Interviewer: The target is N-acetylglutamate synthase from Pseudomonadota: MNLNLNNKKFVNAKNTSNGEVSHETVFNYYQVGECIEATYSGGSITNGHLLGFMTSEKTFTMAYHHINQMNELRIGECNTEIEIQANGKIKLIENWQWRNGDCSTGESILIEI

The starting nanobody, numbered sequentially along its chain, is: AVQLQASGGGFVQPGGSLRLSCAASGFDFGNVYMGWFRQAPGKEREFVSAISSDGGTTYYADSVKGRFTISRDNSKNTVYLQMNSLRAEDTATYYCAALYDVDADQRDQENYNYWGQGTQVTVSS

Modelled complex:
């Protein structure tokens, strides 16, 4: 099965409390071959971008950065697992870590819309 | 913006019936599970019922099974709760909620992403 994230939109379904992405944040994903990009905004995020690549048929790694509503630059890295839900929609299971600030880790779930 | 507008609450005598409605906007209603929860004063919010995206699977708390029926009309972006044989213990504010992660436990309120403001149901003689 050949998963492709190109031109897919996602929303946050769950995030640990130390994260800034919320259910109001919308992600627009693009993919060419193994290269993955997305933009995101909404909620406490003014503008965000990520760049990554596939590490297996169902996983990718990426670096992200965004400007939050407090005009702070936030940066981090994430390892993501791709699952297909019962309804056929894609689920992204994210294990992320801030690379500035307190450098804490977290988990989040994105759901295709 | 996401909105969930619950309505249809009111006062009813024991044994009576009410039909709650929850109109949704601002999201892809046809691809999410919808749920009803309730909260009586001084008590924890509790699960009442949930329905799958296509309406094919329904879930009920034991306390309402056989008396309440959840349904949805995806053409109207609306979920309903038909409440029959109402009892005093059904008195609560009823909230509708949307669940994006359809593989998550639909009985766990922490999995729900959007919440309505609720509608009051009061059952008293």

Designer: Every structure and outcome here is a computed prediction, with no experimental confirmation.

Interviewer: Does D101->W/Y114->L give the target a stronger partner than the starting design?

Designer: No, an equivalent one is predicted. In the binder's CDR3, D101 hydrogen-bonds to target Q85 and forms a salt bridge with K91. Tryptophan trades those bonds for packing across target A13, K14, K91, I109 and I111, while L114 loses the tyrosine's contact with target H23. Gains and losses may cancel, and the start remains the running best.

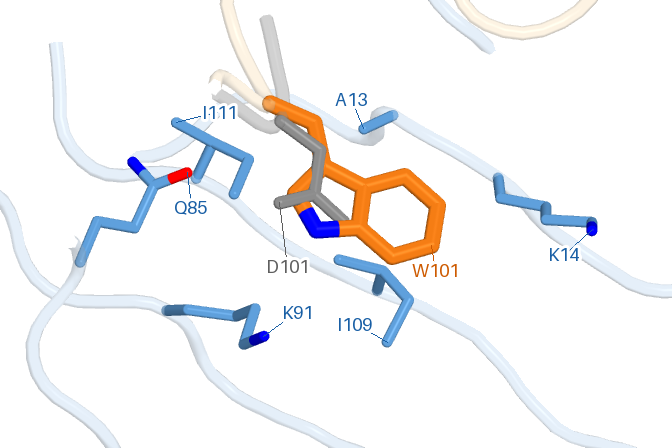
D101->W is shown with the old side chain gray, the new one orange, and target residues including Q85, K91 and I111 blue. In every panel, a dashed line is a polar contact in that particular model; the description keeps to bonds found in a majority of the models.

Interviewer: Can I order N31->S/S53->Y without worrying about losing binding?

Designer: Yes, predicted binding improves greatly. In CDR1, S31 keeps the asparagine's backbone hydrogen bond to target N87 and its contact with K89. In CDR2, S53 has no stable partner, whereas tyrosine lies against target loop residues A86 and N87. Binder D28 also gains a salt bridge to target K89. The ring's added surface plausibly helps, though this step doesn't separate the mutations. Both carry forward.

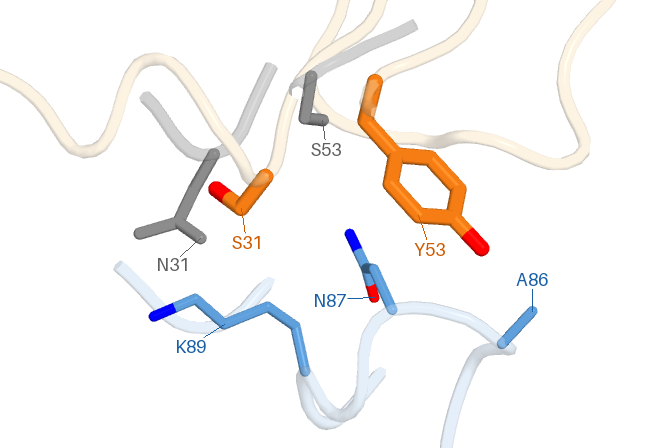
N31->S/S53->Y is shown with target A86, N87 and K89.

Interviewer: Should we consider Y53->R a downgrade from the running best?

Designer: Yes, a large predicted downgrade. With arginine replacing the ring against target A86 and N87, the binder cannot be placed reliably. I infer that a flexible, charged side chain suits this loop poorly.

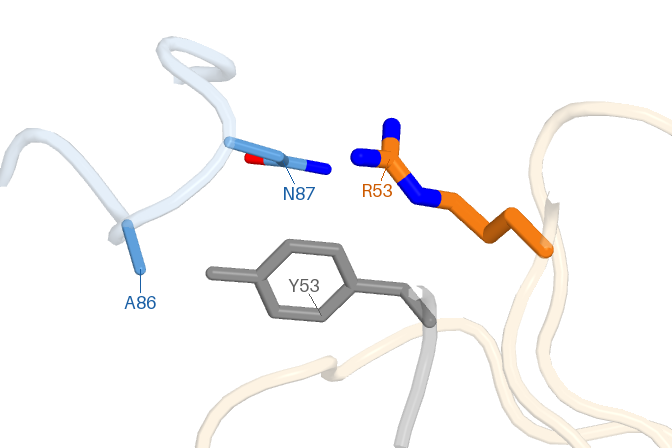
Y53->R is shown with target A86 and N87.

Interviewer: Is D101->V/D103->S harmful or helpful to the complex?

Designer: Very harmful, in the prediction. Both binder aspartates pair with target K91 and hydrogen-bond to Q85, and without them no dependable arrangement emerges. Neither replacement can balance the lysine's charge, which may be the cause, but I can't apportion the loss.

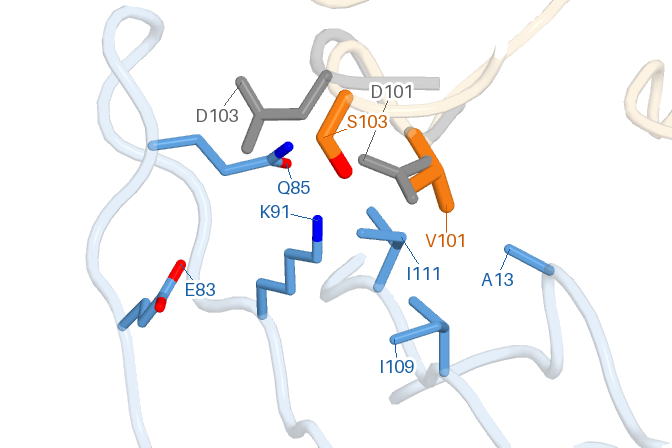
D101->V/D103->S is laid onto the earlier design's pose, near target E83, Q85, K91 and I111.

Interviewer: We are deciding which designs to keep. Should D101->R bind worse than the running best?

Designer: Yes, it is expected to bind far worse. This mutation puts a positive charge where the aspartate pairs with target K91 and rests on I111. Repulsion is a reasonable explanation, although the modelled complex is too uncertain to show new contacts.

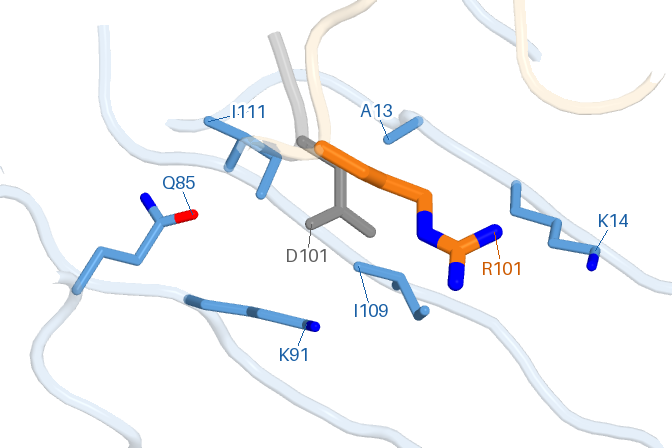
D101->R is shown with target residues including Q85, K91 and I111.

Interviewer: Does Y53->T make a stronger partner for the target?

Designer: No, a much weaker one is predicted. Threonine makes no lasting contact where tyrosine covers target A86 and N87, and binder S31 comes away from target K89. The short side chain probably cannot span the gap to the loop.

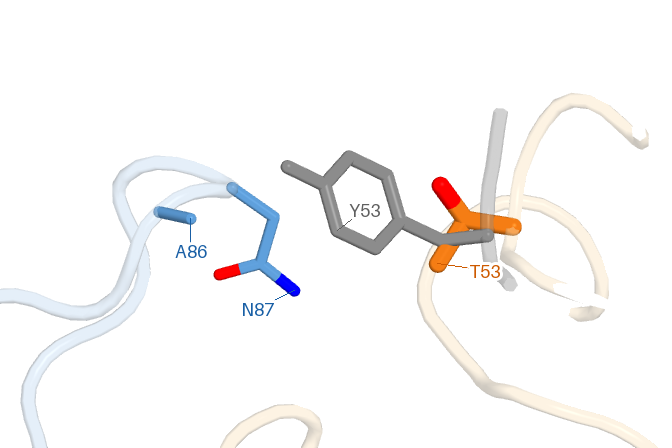
Y53->T is shown with target A86 and N87.

Interviewer: Could I order Y53->W/N113->V without sacrificing binding?

Designer: Yes, binding is expected to improve. Tryptophan covers target A86 and N87 as tyrosine does. In CDR3, N113 hydrogen-bonds to the backbone of target N12, while valine instead nestles against V11 and H23, which offer surface suited to a nonpolar group. Target Q85 also switches hydrogen-bond partners, from binder D101 and D103 to the backbone of Y100 and V102. Neither mutation earns the credit alone here, and both join the running best.

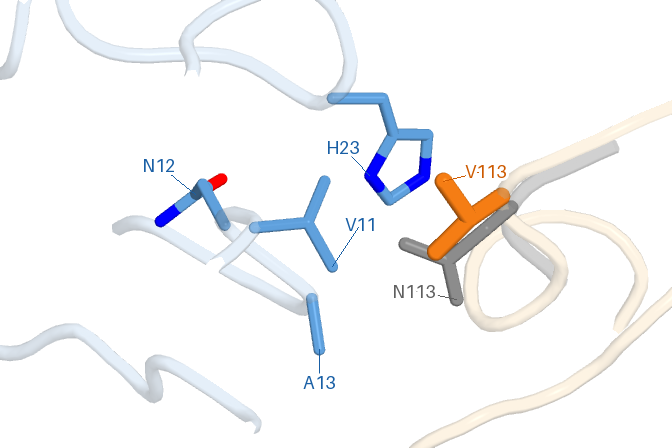
N113->V is shown with target V11, N12, A13 and H23.

Interviewer: Would Y100->Q/Y114->G count as a downgrade?

Designer: Yes, a severe one in the prediction. Binder Y100 lies across target V11, I111 and I113, a hydrophobic patch that glutamine only grazes. Binder Y114 has little contact to lose, though glycine could loosen the loop. The binder shifts, and its backbone bonds from V102 to target Q85 and from E110 and Y112 to target H23 disappear. Either mutation could contribute.

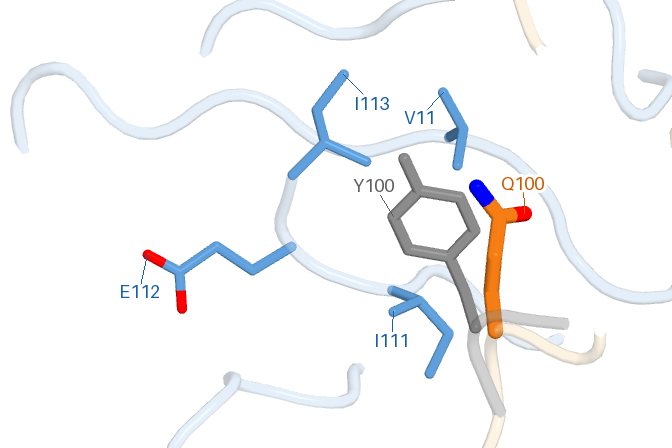
Y100->Q is shown with target V11, I111, E112 and I113.

Interviewer: Does W53->N/E110->R help or harm the complex?

Designer: It is predicted to harm it. Asparagine only brushes target N87, giving up the tryptophan's packing, and target Q85 returns to binder D101 and D103. R110 retains the glutamate's bond to target H23, which runs through the binder's backbone. Lost bulk at 53 is a plausible cause, but I can't exclude the charge reversal.

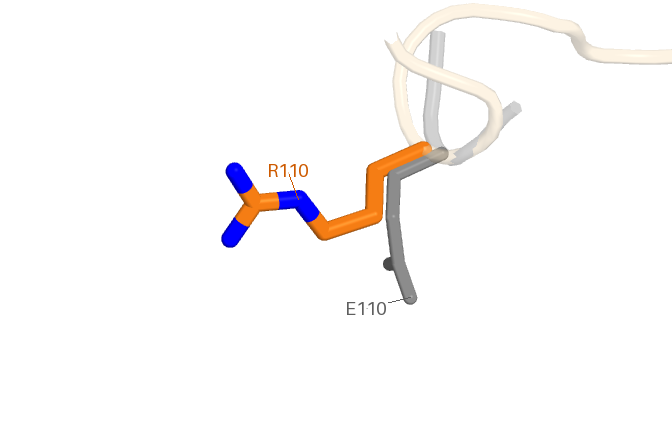
E110->R is shown with no target residue close enough to draw.

Interviewer: In choosing what to keep, should I expect Y100->D to bind worse?

Designer: Yes, far worse by prediction, with no trustworthy placement on the target. A small, charged side chain replaces the ring on target V11, I111 and I113. Aspartate probably covers little of that patch and is costly to pull out of water.

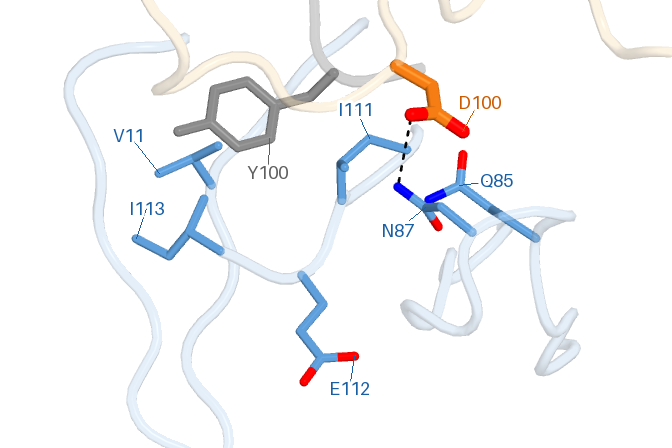
Y100->D is shown with target residues including V11, Q85, I111 and I113.

Interviewer: Does the target get a stronger partner with D103->N/Y112->F?

Designer: No, a far weaker one, as modelled. Binder D103 forms a salt bridge with target K91 despite the nearby negative charge of target E83. Neutral asparagine hardly engages either. F112 loses the tyrosine's backbone bond to target H23, and binder Y100 and E110 lose their backbone bonds too. The missing charge may matter, but so may the missing hydroxyl.

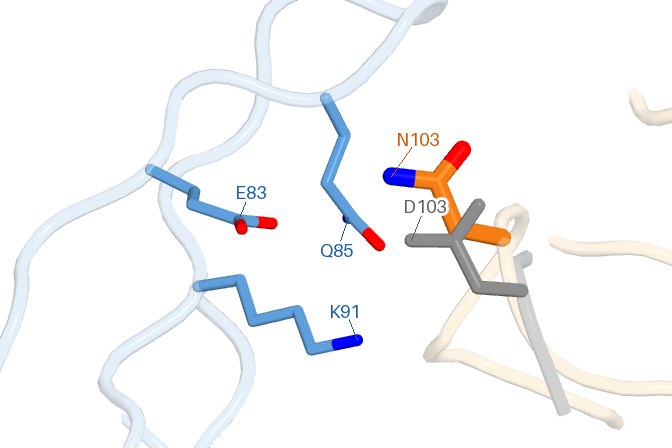
D103->N is shown with target E83, Q85 and K91.

Interviewer: Can I order D103->E and still keep binding?

Designer: Yes, predicted binding holds steady. Glutamate preserves both the salt bridge to target K91 and the proximity to E83, suggesting that an acid of either length fits. The running best keeps D103.

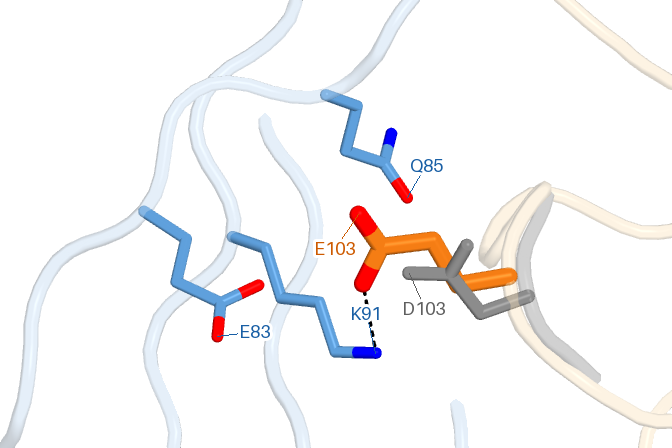
D103->E is shown with target E83, Q85 and K91.

Interviewer: Is W53->S/V113->D a downgrade from the running best?

Designer: Yes, a large computed downgrade, with no credible docked arrangement. Serine removes the ring against target A86 and N87, while aspartate puts a charge where valine meets target V11 and H23. Both packing sites probably suffer, in unknown shares.

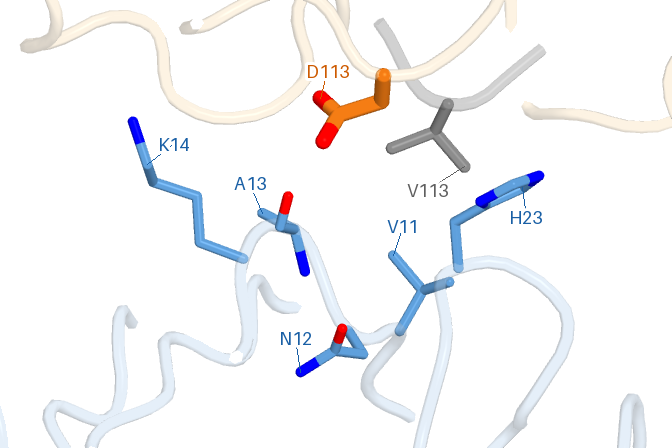
V113->D is shown with target residues including V11, K14 and H23.

Interviewer: Is E110->H helpful or harmful?

Designer: Neither, as it is predicted to be roughly neutral. The glutamate's backbone bond to target H23 gives way to a glancing contact, so that bond seems dispensable. The running best keeps E110.

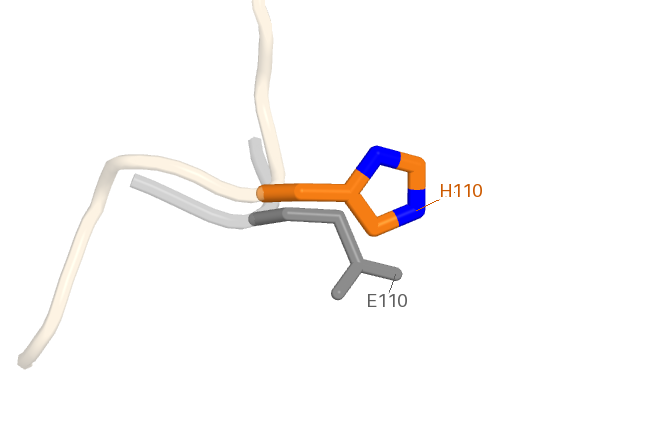
E110->H is shown with no target residue near enough to draw.

Interviewer: For our shortlist, should D28->N/D101->G bind worse than the running best?

Designer: Yes, much worse is the prediction, and the binder's position becomes uncertain. The mutations remove the charges behind the salt bridges from binder D28 to target K89 and from binder D101 to target K91. Glycine also leaves no side chain for target I111 and may make CDR3 floppier. These effects can't be separated here.

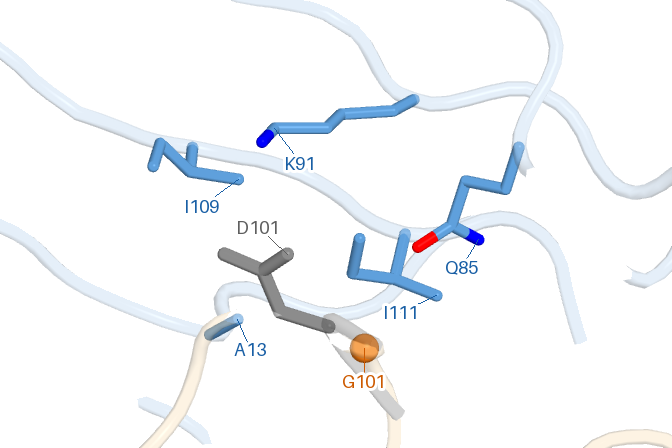
D101->G is shown with target residues including Q85, K91 and I111.

Interviewer: Does W53->Y give the target a stronger partner?

Designer: Yes, a stronger one is predicted, and it becomes the running best. Tyrosine rests on target N87 while tryptophan also reaches A86, so the contacts don't explain the gain. This design differs from the earlier N31->S/S53->Y variant only by N113->V and ranks above it, which supports the valine in its own right.

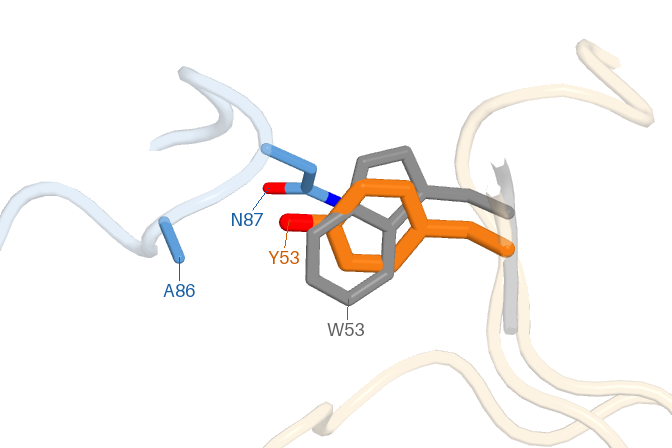
W53->Y is shown with target A86 and N87.

Interviewer: Can I order Y53->I/V102->L without losing binding?

Designer: Yes, binding is expected to stay about level. Isoleucine only skims target N87, but leucine keeps the valine's backbone bond and packing with target Q85 and extends to N87. Binder D28 and S31 lose their contacts with target K89. Leucine may compensate for the lost ring, or isoleucine may be adequate itself. Neither carries forward.

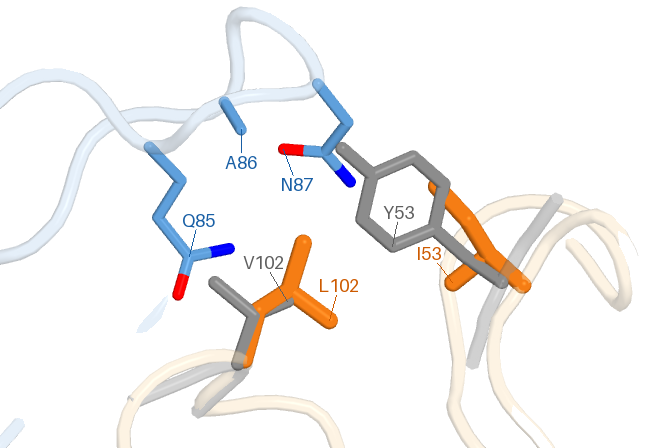
Y53->I/V102->L is shown with target Q85, A86 and N87.

Interviewer: Should D103->Y/Y112->L be considered a downgrade?

Designer: Yes, a steep predicted downgrade, leaving no reliable complex to inspect. Tyrosine puts a bulky neutral ring in place of the acid paired with target K91. Leucine could still make the backbone bond from binder 112 to target H23, but might reshape the loop. Either could be responsible.

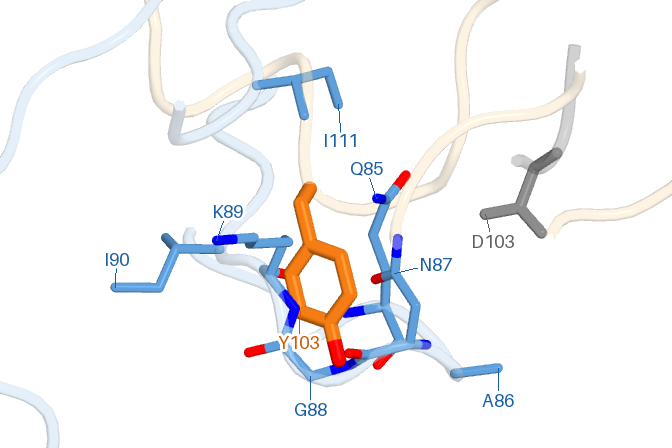
D103->Y is laid onto the earlier design's pose, with target residues including Q85, N87 and K89.

Interviewer: Which design ranks best overall?

Designer: The one carrying N31->S/S53->Y/N113->V, which has a confidently modelled interface and is predicted to bind far better than the start: AVQLQASGGGFVQPGGSLRLSCAASGFDFGSVYMGWFRQAPGKEREFVSAISYDGGTTYYADSVKGRFTISRDNSKNTVYLQMNSLRAEDTATYYCAALYDVDADQRDQENYVYWGQGTQVTVSS

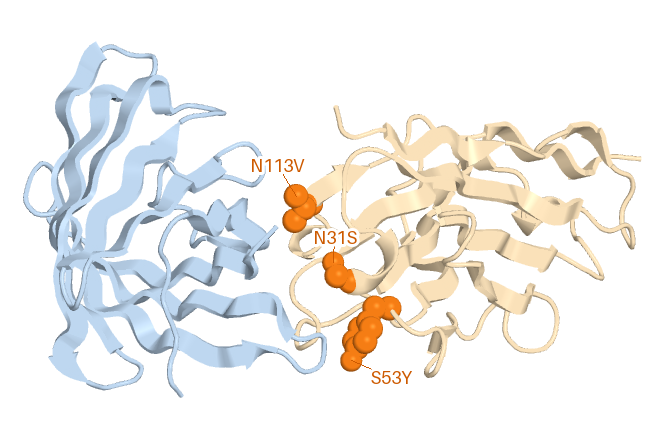
The whole final complex is shown with the target pale blue, the binder pale orange, and side chains that differ from the start as orange spheres.

Interviewer: What does this target want from a binder?

Designer: The predictions favor nonpolar packing flanked by acids that meet the target's lysines. For packing, they favor binder Y100 across target V11, I111 and I113, valine at binder 113 beside target H23, and a bulky uncharged residue at binder 53 against target N87. Tyrosine beats tryptophan there, and isoleucine holds level when accompanied by L102.

For charge, they favor acids at binder 101 and 103 around target K91, with either aspartate or glutamate at 103. Tryptophan at 101 is tolerated in the starting design alongside Y114->L, so broad packing may be an alternative. Binder D28 pairs with target K89, though that bridge can lapse without a net loss, and binder D108 and N111 meet target K14 but are untested. Backbone bonds to target H23, Q85 and N87 complete the interface.

The predictions argue against short polar residues or arginine at binder 53, aspartate at 100 and arginine at 101. Removing the acid at 103 also looks risky, though that evidence comes only from paired mutations.